Client: Which residue stands out at this site?

Consultant: A lysine on a helix of the target, peptidyl-tRNA hydrolase, with an aspartate and an isoleucine one turn along.

Client: The binder is a nanobody, and both chains are numbered sequentially.

Target: MVVGNQLNGIQYQLNGSQLNATVLGGAGLIMFILRRRVRPFVTMPTGECKLVILVRTDLNMTKGKAAAQCCHAVLETYKQATRNYPEMVQRWEDLGQPKITLKVESDAELGELVSKARKAGLAAQAIRDAGRTQLIPGTRTVAAIGPGPAKMIDIITGHLKLY

Starting binder: EVQLVESGGGLVQPGGSLRLSCAASGGSISDDPIGWFRQAPGKEREFVAAISVDVGLTAYADSVKGRFTISADNSKNTAYLQMNSLKPEDTAVYYCAKWDMFHNYDWGQGTLVTVSS

Predicted starting complex, target first:
């Protein structure tokens, strides 16, 4: 026995589930999910892509500590970028995952560059130390920006010296 | 192998203005970012401004923000730095630079800007 109102009710309930998400103030969540799945904010990647890592040299981290923190930054930024910009990540991987490490000389400089990158629509993550080494707990040590269009990343960080 | 040639440097009074030019040859200014660095006597070279023509973005050092404006003319393959409200602290040799995604730089020869009363 097929109930036509139930089929219409299912459409309204399916639309109502979509409408319920919208009605329940889920419009921002729905737009976030759609944006995450479909839309990188940056231009579709038709050119070179890269990821950059910002290393605070003022902290005088040991080589091993700095290397481990860089790995953390890439991993966390990769997770973010995979969720938000999967097509950009795929292109970056196809290009061989180009990445470089750059010097920054302060927490303020690192924070400003991460903020500029996020405002430009790039994935960016700063890594905070847990305080189990020579650093104060919560110290920002490194950050990663990207993967993203090399030209956009270069306007933000291109002036920095290689680490 | 991009060649960059700066011009427009000179002596100017505090509060004055200058426009620097950087003519590029051997490559397009739209391929990679192009910009300006400066080096004052006894100091390290510091970033001033950059433009990425292809994506339409600019960046400025905090010390020049609001006073300097970078622009480009693709038809002339030339970048410009308009420097307004000049201060004695702006006295430096100004270098045009163009760089690729791995931070390989091509540098100009530099043009001297002196801001003195």
């Amino acid at each position: 026995m097929v109930v036509g109102n139930q089929l219409n009710g299912i459409q309204y309930q399916l639309n109502g589930s979509q409408l319920n998400a919208t009605v329940l103030g889920g419009a921002g969540l729905i737009m976030f999910i759609l944006r995450r799945r479909v839309r990188p904010f940056v231009t579709m990647p038709t050119g070179e892509c890269k990821l950059v890592i910002l290393v605070r040299t003022d902290l005088n981290m040991t080589k091993g500590k700095a290397a481990a923190q860089c790995c953390h930054a890439v991993l966390e930024t990769y997770k973010q970028a995979t969720r938000n910009y999967p097509e950009m990540v795929q292109r970056w991987e196809d290009l061989g995952q180009p990445k470089i490490t750059l010097k920054v000389e302060s927490d303020a400089e690192l924070g400003e560059l991460v903020s500029k990158a996020r405002k430009a629509g790039l994935a960016a993550q700063a890594i905070r130390d847990a305080g189990r080494t020579q650093l104060i707990p919560g110290t920002r040590t490194v950050a990663a920006i990207g993967p993203g269009p090399a030209k956009m990343i270069d306007i933000i960080t291109g002036h920095l010296k290689l680490y | 192998e991009v060649q960059l040639v700066e011009s427009g440097g000179g002596l100017v009074q505090p509060g004055g203005s200058l426009r620097l030019s950087c003519a590029a040859s051997g490559g397009s200014i739209s391929d990679d970012p192009i910009g300006w660095f400066r080096q004052a006597p006894g100091k390290e070279r510091e970033f001033v401004a950059a433009i990425s023509v292809d994506v339409g973005l600019t960046a400025y050092a905090d010390s020049v923000k609001g006073r300097f404006t970078i622009s480009a003319d693709n038809s002339k393959n030339t970048a410009y730095l308009q420097m307004n409200s000049l201060k004695p602290e702006d006295t430096a040799v100004y270098y045009c630079a163009k760089w690729d995604m791995f931070h390989n730089y091509d540098w100009g020869q530099g043009t001297l800007v002196t801001v003195s009363s």

How should I read your answers?

Consultant: Every structure and outcome here is a computed prediction, untested by experiment. Each mutant is built on the running best and compared with it, and changes carry forward only when I say so.

Client: What about Val55His in CDR2?

Consultant: Val55 only grazes that target lysine, Lys151. The mutant ranks lower and has no reliable pose, so the cause is unclear.

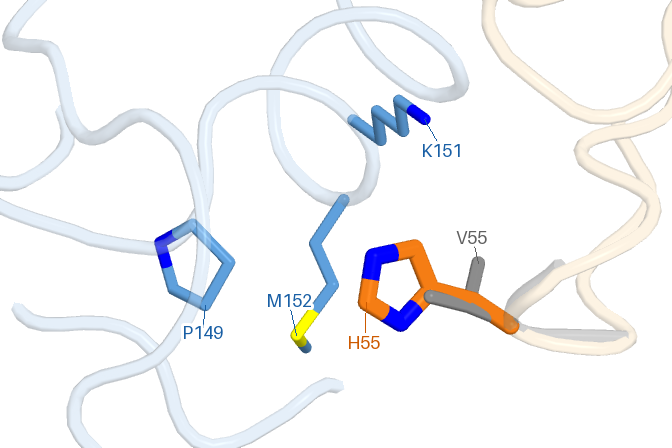
Val55His near target Lys151 and Met152, with the old side chain gray, the new one orange and target residues blue. Each close-up shows one of several predicted models, with close polar atoms joined by dashes; some don't hold up in repeat predictions, and the text doesn't count them.

Client: And Ser52Asp in CDR2 with His103Leu in CDR3?

Consultant: Ser52 rests on target Ile155. His103 sits among the target's Ile100, Leu102, Gly158 and Leu162, hydrogen-bonding to its Leu160 backbone. The modelled interface deteriorates sharply, and placement becomes uncertain. A charge beside isoleucine or the missing hydrogen-bonding ring could be responsible.

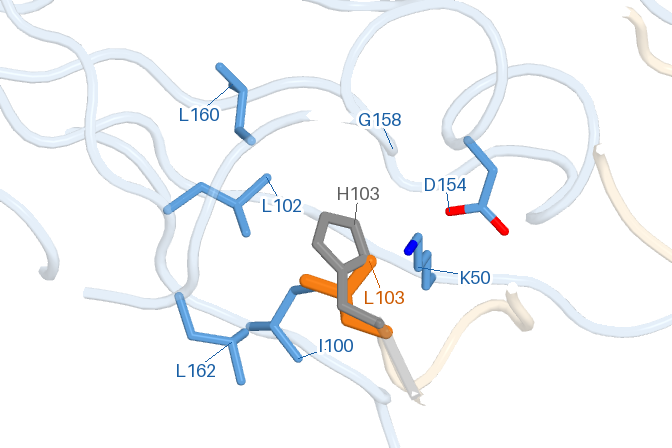
His103Leu overlaid on the earlier pose, near target Ile100, Leu102 and Leu160.

Client: How does Asp54Leu in CDR2 fare?

Consultant: Asp54 lies against target Lys151 and forms a salt bridge with it. The change is predicted to impair binding. No dependable pose emerges, perhaps because leucine cannot balance the lysine's charge.

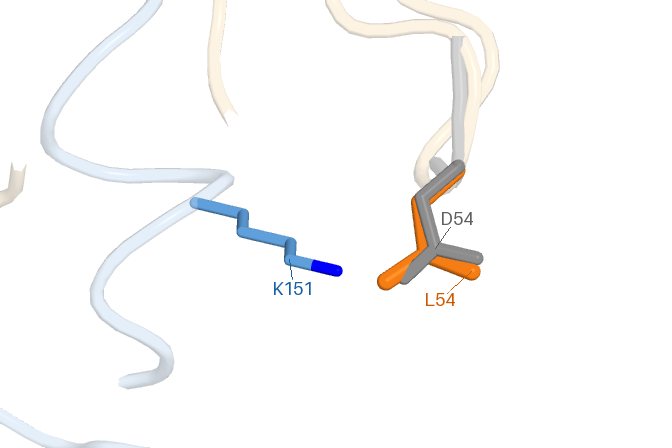
Asp54Leu overlaid on the earlier pose, beside target Lys151.

Client: Met101Leu in CDR3?

Consultant: Met101 touches the target's Glu48, Lys50, Pro98 and Ala150, and its backbone hydrogen-bonds to Lys50. This mutant underperforms badly in silico, without a settled pose. Branched leucine may lack methionine's reach and flexibility.

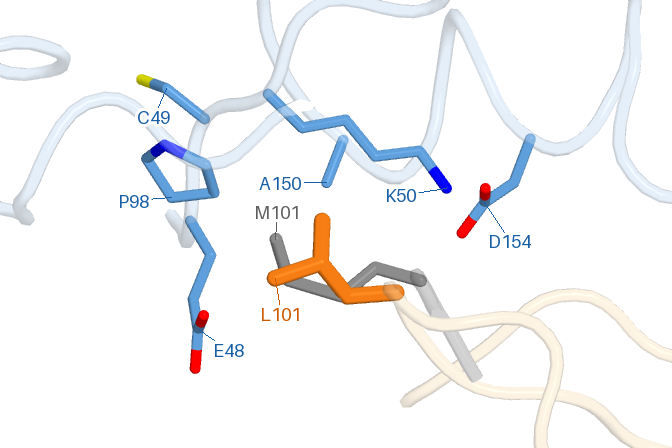
Met101Leu near target Glu48, Lys50 and Pro98.

Client: What happens with Asp31Tyr in CDR1 plus Leu57Asn in CDR2?

Consultant: Asp31's backbone hydrogen-bonds to target Lys151, while Leu57 covers target Met152 and Ile155. The pair ranks far lower, with no trustworthy placement. Polar asparagine probably suits that greasy patch poorly, though the tyrosine could also be to blame.

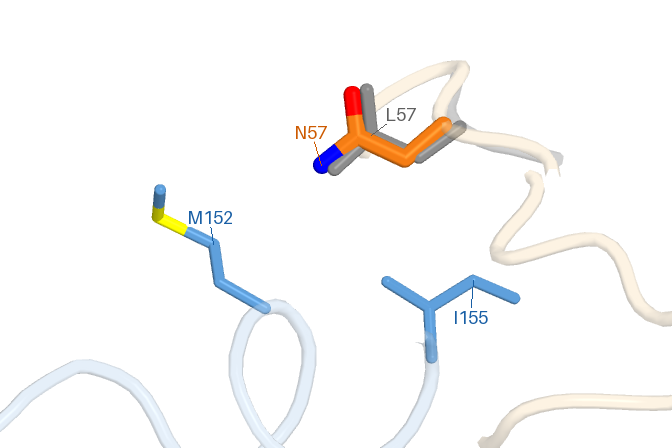
Leu57Asn beside target Met152 and Ile155.

Client: And Asp100Trp in CDR3?

Consultant: The binder's Asp100 hardly reaches target Asp154. Even so, the change is predicted to diminish binding greatly, and the pose is unresolved. The contacts don't explain this; a large ring might distort the loop.

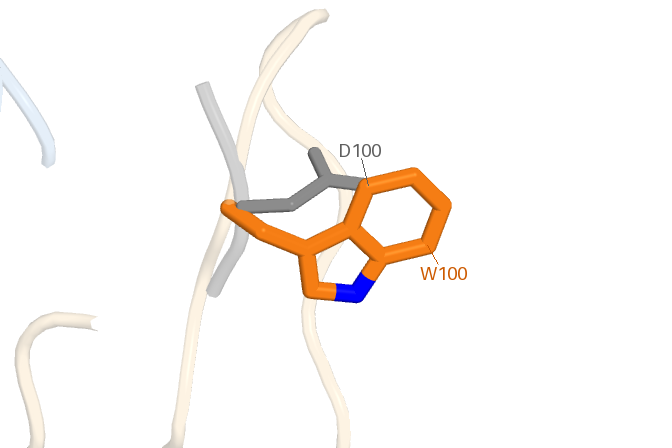
Asp100Trp overlaid on the earlier pose, with no target residue close enough to draw.

Client: What about its neighbor, Trp99Gln?

Consultant: Trp99 lies on target Gly158. The modelled interface deteriorates severely, leaving no credible pose. Glycine exposes a flat stretch of backbone, which tryptophan's broad ring probably covers better.

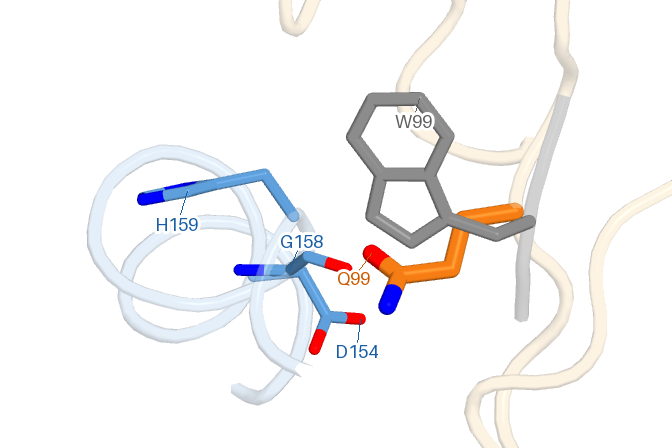
Trp99Gln overlaid on the earlier pose, near target Asp154, Gly158 and His159.

Client: Tyr105Lys, also in CDR3?

Consultant: Tyr105 hydrogen-bonds to the backbone of target Gly158. The mutant ranks higher and becomes the running best. Lysine keeps that bond, so the ring seems dispensable. Binder His103 switches its hydrogen bond from target Leu160 to Thr157 and leaves Ile100, while binder Phe102 leaves target Pro98. These shifts don't clearly explain the gain.

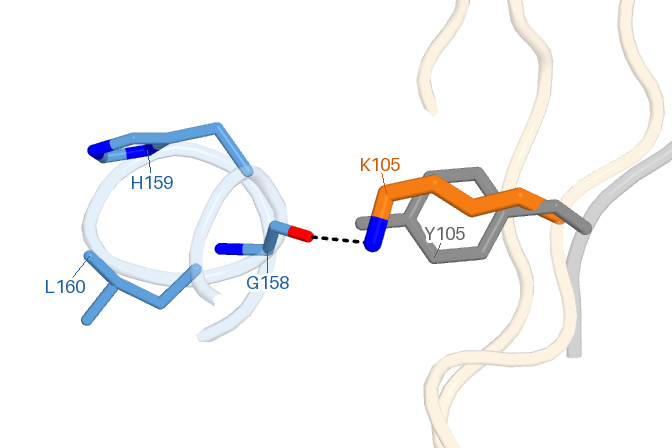
Tyr105Lys near target Gly158, His159 and Leu160.

Client: How does Val55His do alongside Lys105?

Consultant: Val55 still just brushes target Lys151. The mutant underperforms in silico. Histidine contacts the target's Lys151 and Met152, but binder Asp54 stops nestling against the lysine, suggesting that the two compete for room.

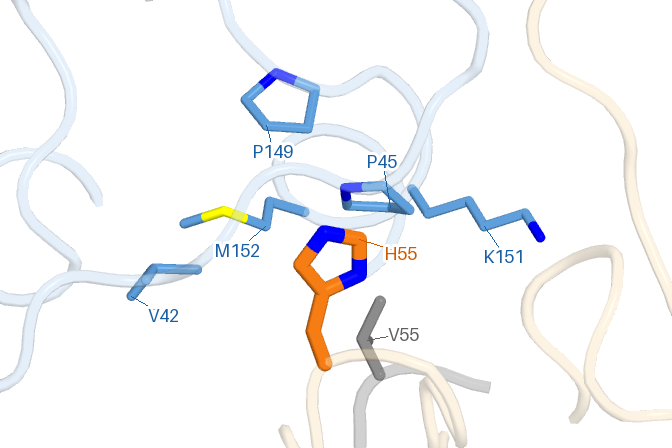
Val55His near target Pro45, Lys151 and Met152.

Client: And Ser52Leu?

Consultant: Ser52 sits against target Ile155. The change is predicted to impair binding heavily, and no firm pose results. Leucine matches isoleucine chemically, but may be too bulky among its present neighbors.

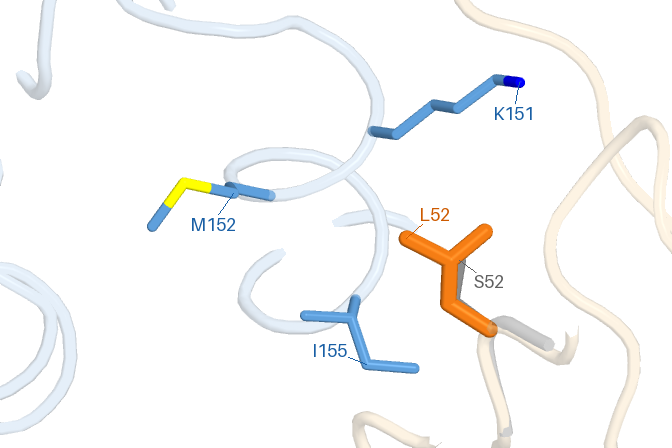
Ser52Leu overlaid on the earlier pose, near target Lys151, Met152 and Ile155.

Client: What about Leu57Ile?

Consultant: In the running best, Leu57 leans on target Ile155. This mutant ranks lower. Isoleucine touches target Met152 as well, and binder His103 regains its bond to target Leu160, so the contacts don't account for the drop.

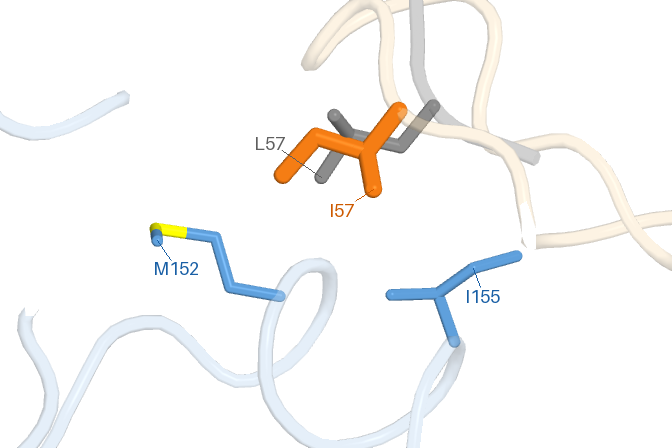
Leu57Ile beside target Met152 and Ile155.

Client: Pro33Val in CDR1?

Consultant: Pro33 rests on target Asp154. The change is predicted to boost binding substantially, and joins Lys105 in the running best. Valine touches both Asp154 and Lys151. Binder Trp99 gains a hydrogen bond to the target's Gly158 backbone, and His103 returns to target Ile100 and Leu160, although binder Phe37 and Met101 lose some contact. Removing proline's constraint may let the loops settle more snugly.

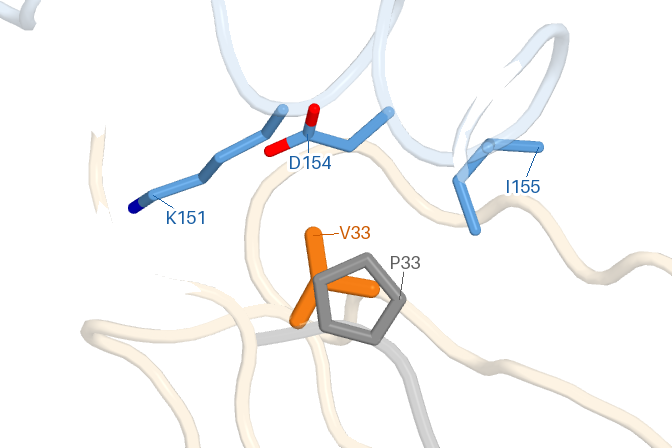
Pro33Val near target Lys151, Asp154 and Ile155.

Client: And Ser52Leu together with Val55His?

Consultant: Ser52 touches target Ile155, and Val55 skims target Lys151. The modelled interface improves, so both changes enter the running best. Leu52 lies on Ile155, now joined by binder Val33, while His55 reaches target Met44. Binder Asp32 takes over the Lys151 salt bridge from Asp54. Each change ranked lower alone while Pro33 was present, so they may need each other, Val33, or both.

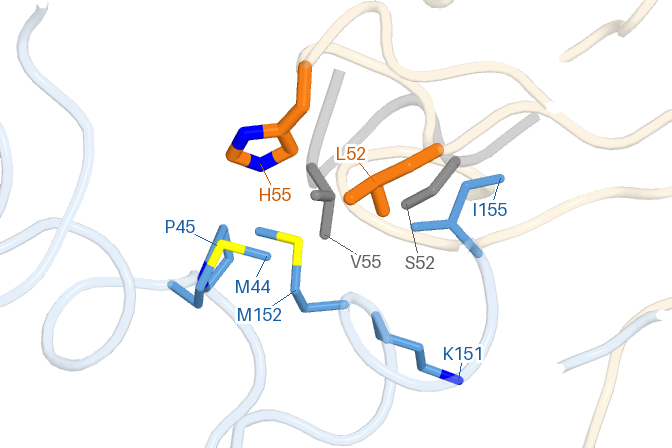
Ser52Leu and Val55His near target Met44, Lys151 and Ile155.

Client: What about Val33Ile with His55Glu?

Consultant: Val33 spans the target's Lys151, Asp154 and Ile155, and His55 meets its Met44. The mutant ranks much lower. Isoleucine keeps valine's partners, but glutamate finds no lasting contact. Binder Asp32 loses its salt bridge, and Leu52 shifts from Ile155 to Lys151. Extra bulk or the new charge could be unsettling the loops.

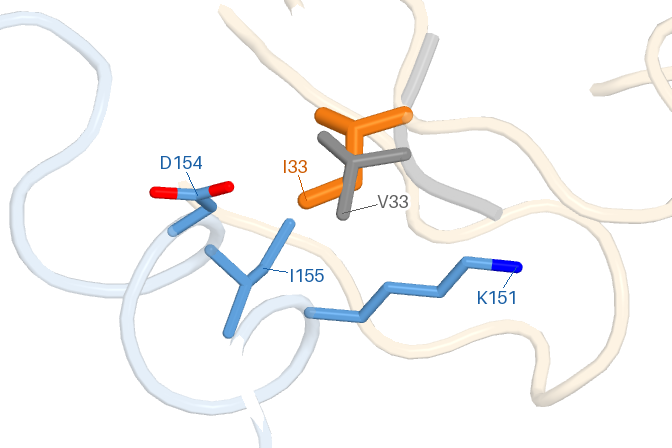
Val33Ile near target Lys151, Asp154 and Ile155.

Client: Trp99Phe?

Consultant: Trp99 now covers target Asp154 and Gly158, hydrogen-bonding to the glycine's backbone. Phenylalanine underperforms by a wide margin in silico, with no convincing pose. Since glutamine also fares poorly, the site probably needs tryptophan's combination of a broad ring and a hydrogen-bond donor.

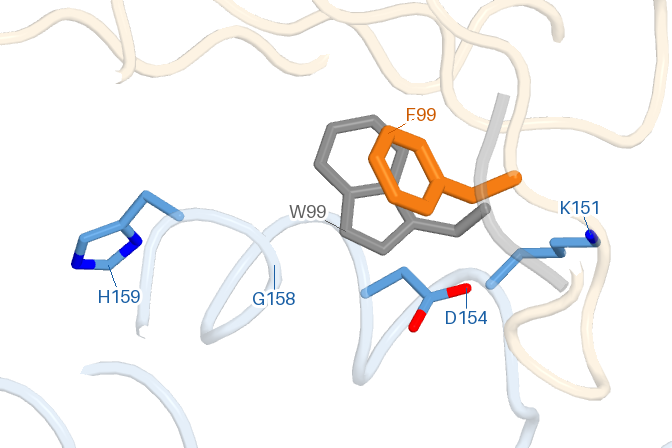
Trp99Phe overlaid on the earlier pose, near target Asp154, Gly158 and His159.

Client: And Asp31Pro?

Consultant: Asp31 now touches target Pro45. The change is predicted to diminish binding. Proline makes only glancing contact with target Lys151, binder Asp32 sits less closely against that lysine, and Leu57 leaves target Ile155. Stiffening CDR1 here may disturb its neighbors.

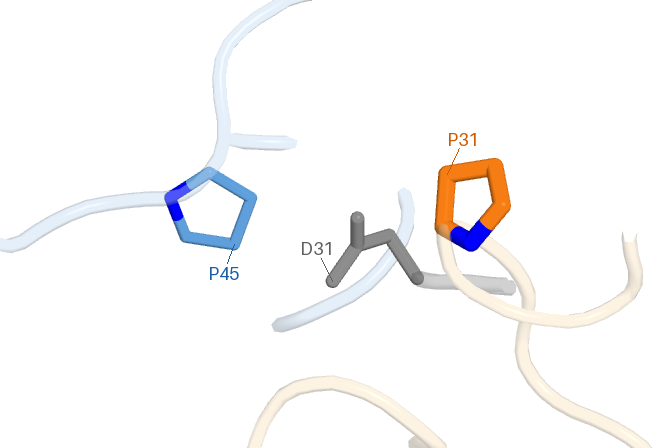
Asp31Pro beside target Pro45.

Client: Which design is best overall?

Consultant: The one carrying Pro33Val, Ser52Leu, Val55His and Tyr105Lys. It ranks far higher than the start, and its interface is predicted with confidence.

Final binder: EVQLVESGGGLVQPGGSLRLSCAASGGSISDDVIGWFRQAPGKEREFVAAILVDHGLTAYADSVKGRFTISADNSKNTAYLQMNSLKPEDTAVYYCAKWDMFHNKDWGQGTLVTVSS

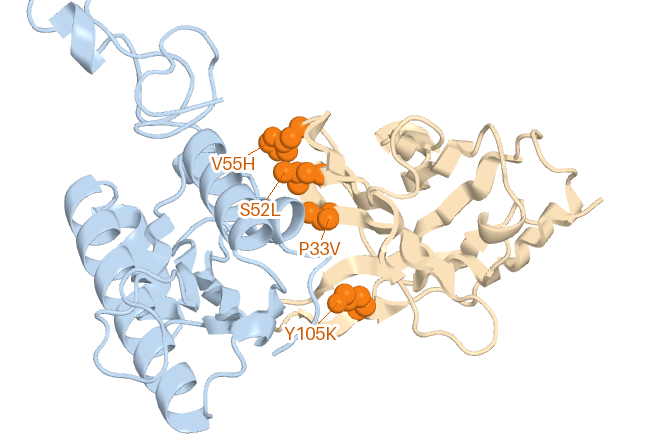
The final complex, with the target pale blue, the binder pale orange and side chains that differ from the start as orange spheres.

Client: So what does this target want from a binder?

Consultant: The predictions favor nonpolar cover for the target helix bearing Lys151, Met152 and Ile155: valine at binder position 33, leucine at 57, and leucine at 52 when accompanied by Val33 and His55. They also favor an aspartate near Lys151, supplied by position 54 or 32.

In CDR3, they favor tryptophan at 99 over target Gly158 and flexible methionine at 101 by target Glu48 and Pro98. Lysine is preferred to tyrosine at 105. His103 fills a nonpolar pocket while hydrogen-bonding to target backbone, though it is never changed alone. The framework contributes Glu44 against target Lys161 and Phe47 against target His159, both untested.

The predictions argue against shrinking binder Trp99, putting leucine at 101, tryptophan at 100 or proline at 31 or 33, and assuming that a similar side chain, such as isoleucine at 57, will fit equally well.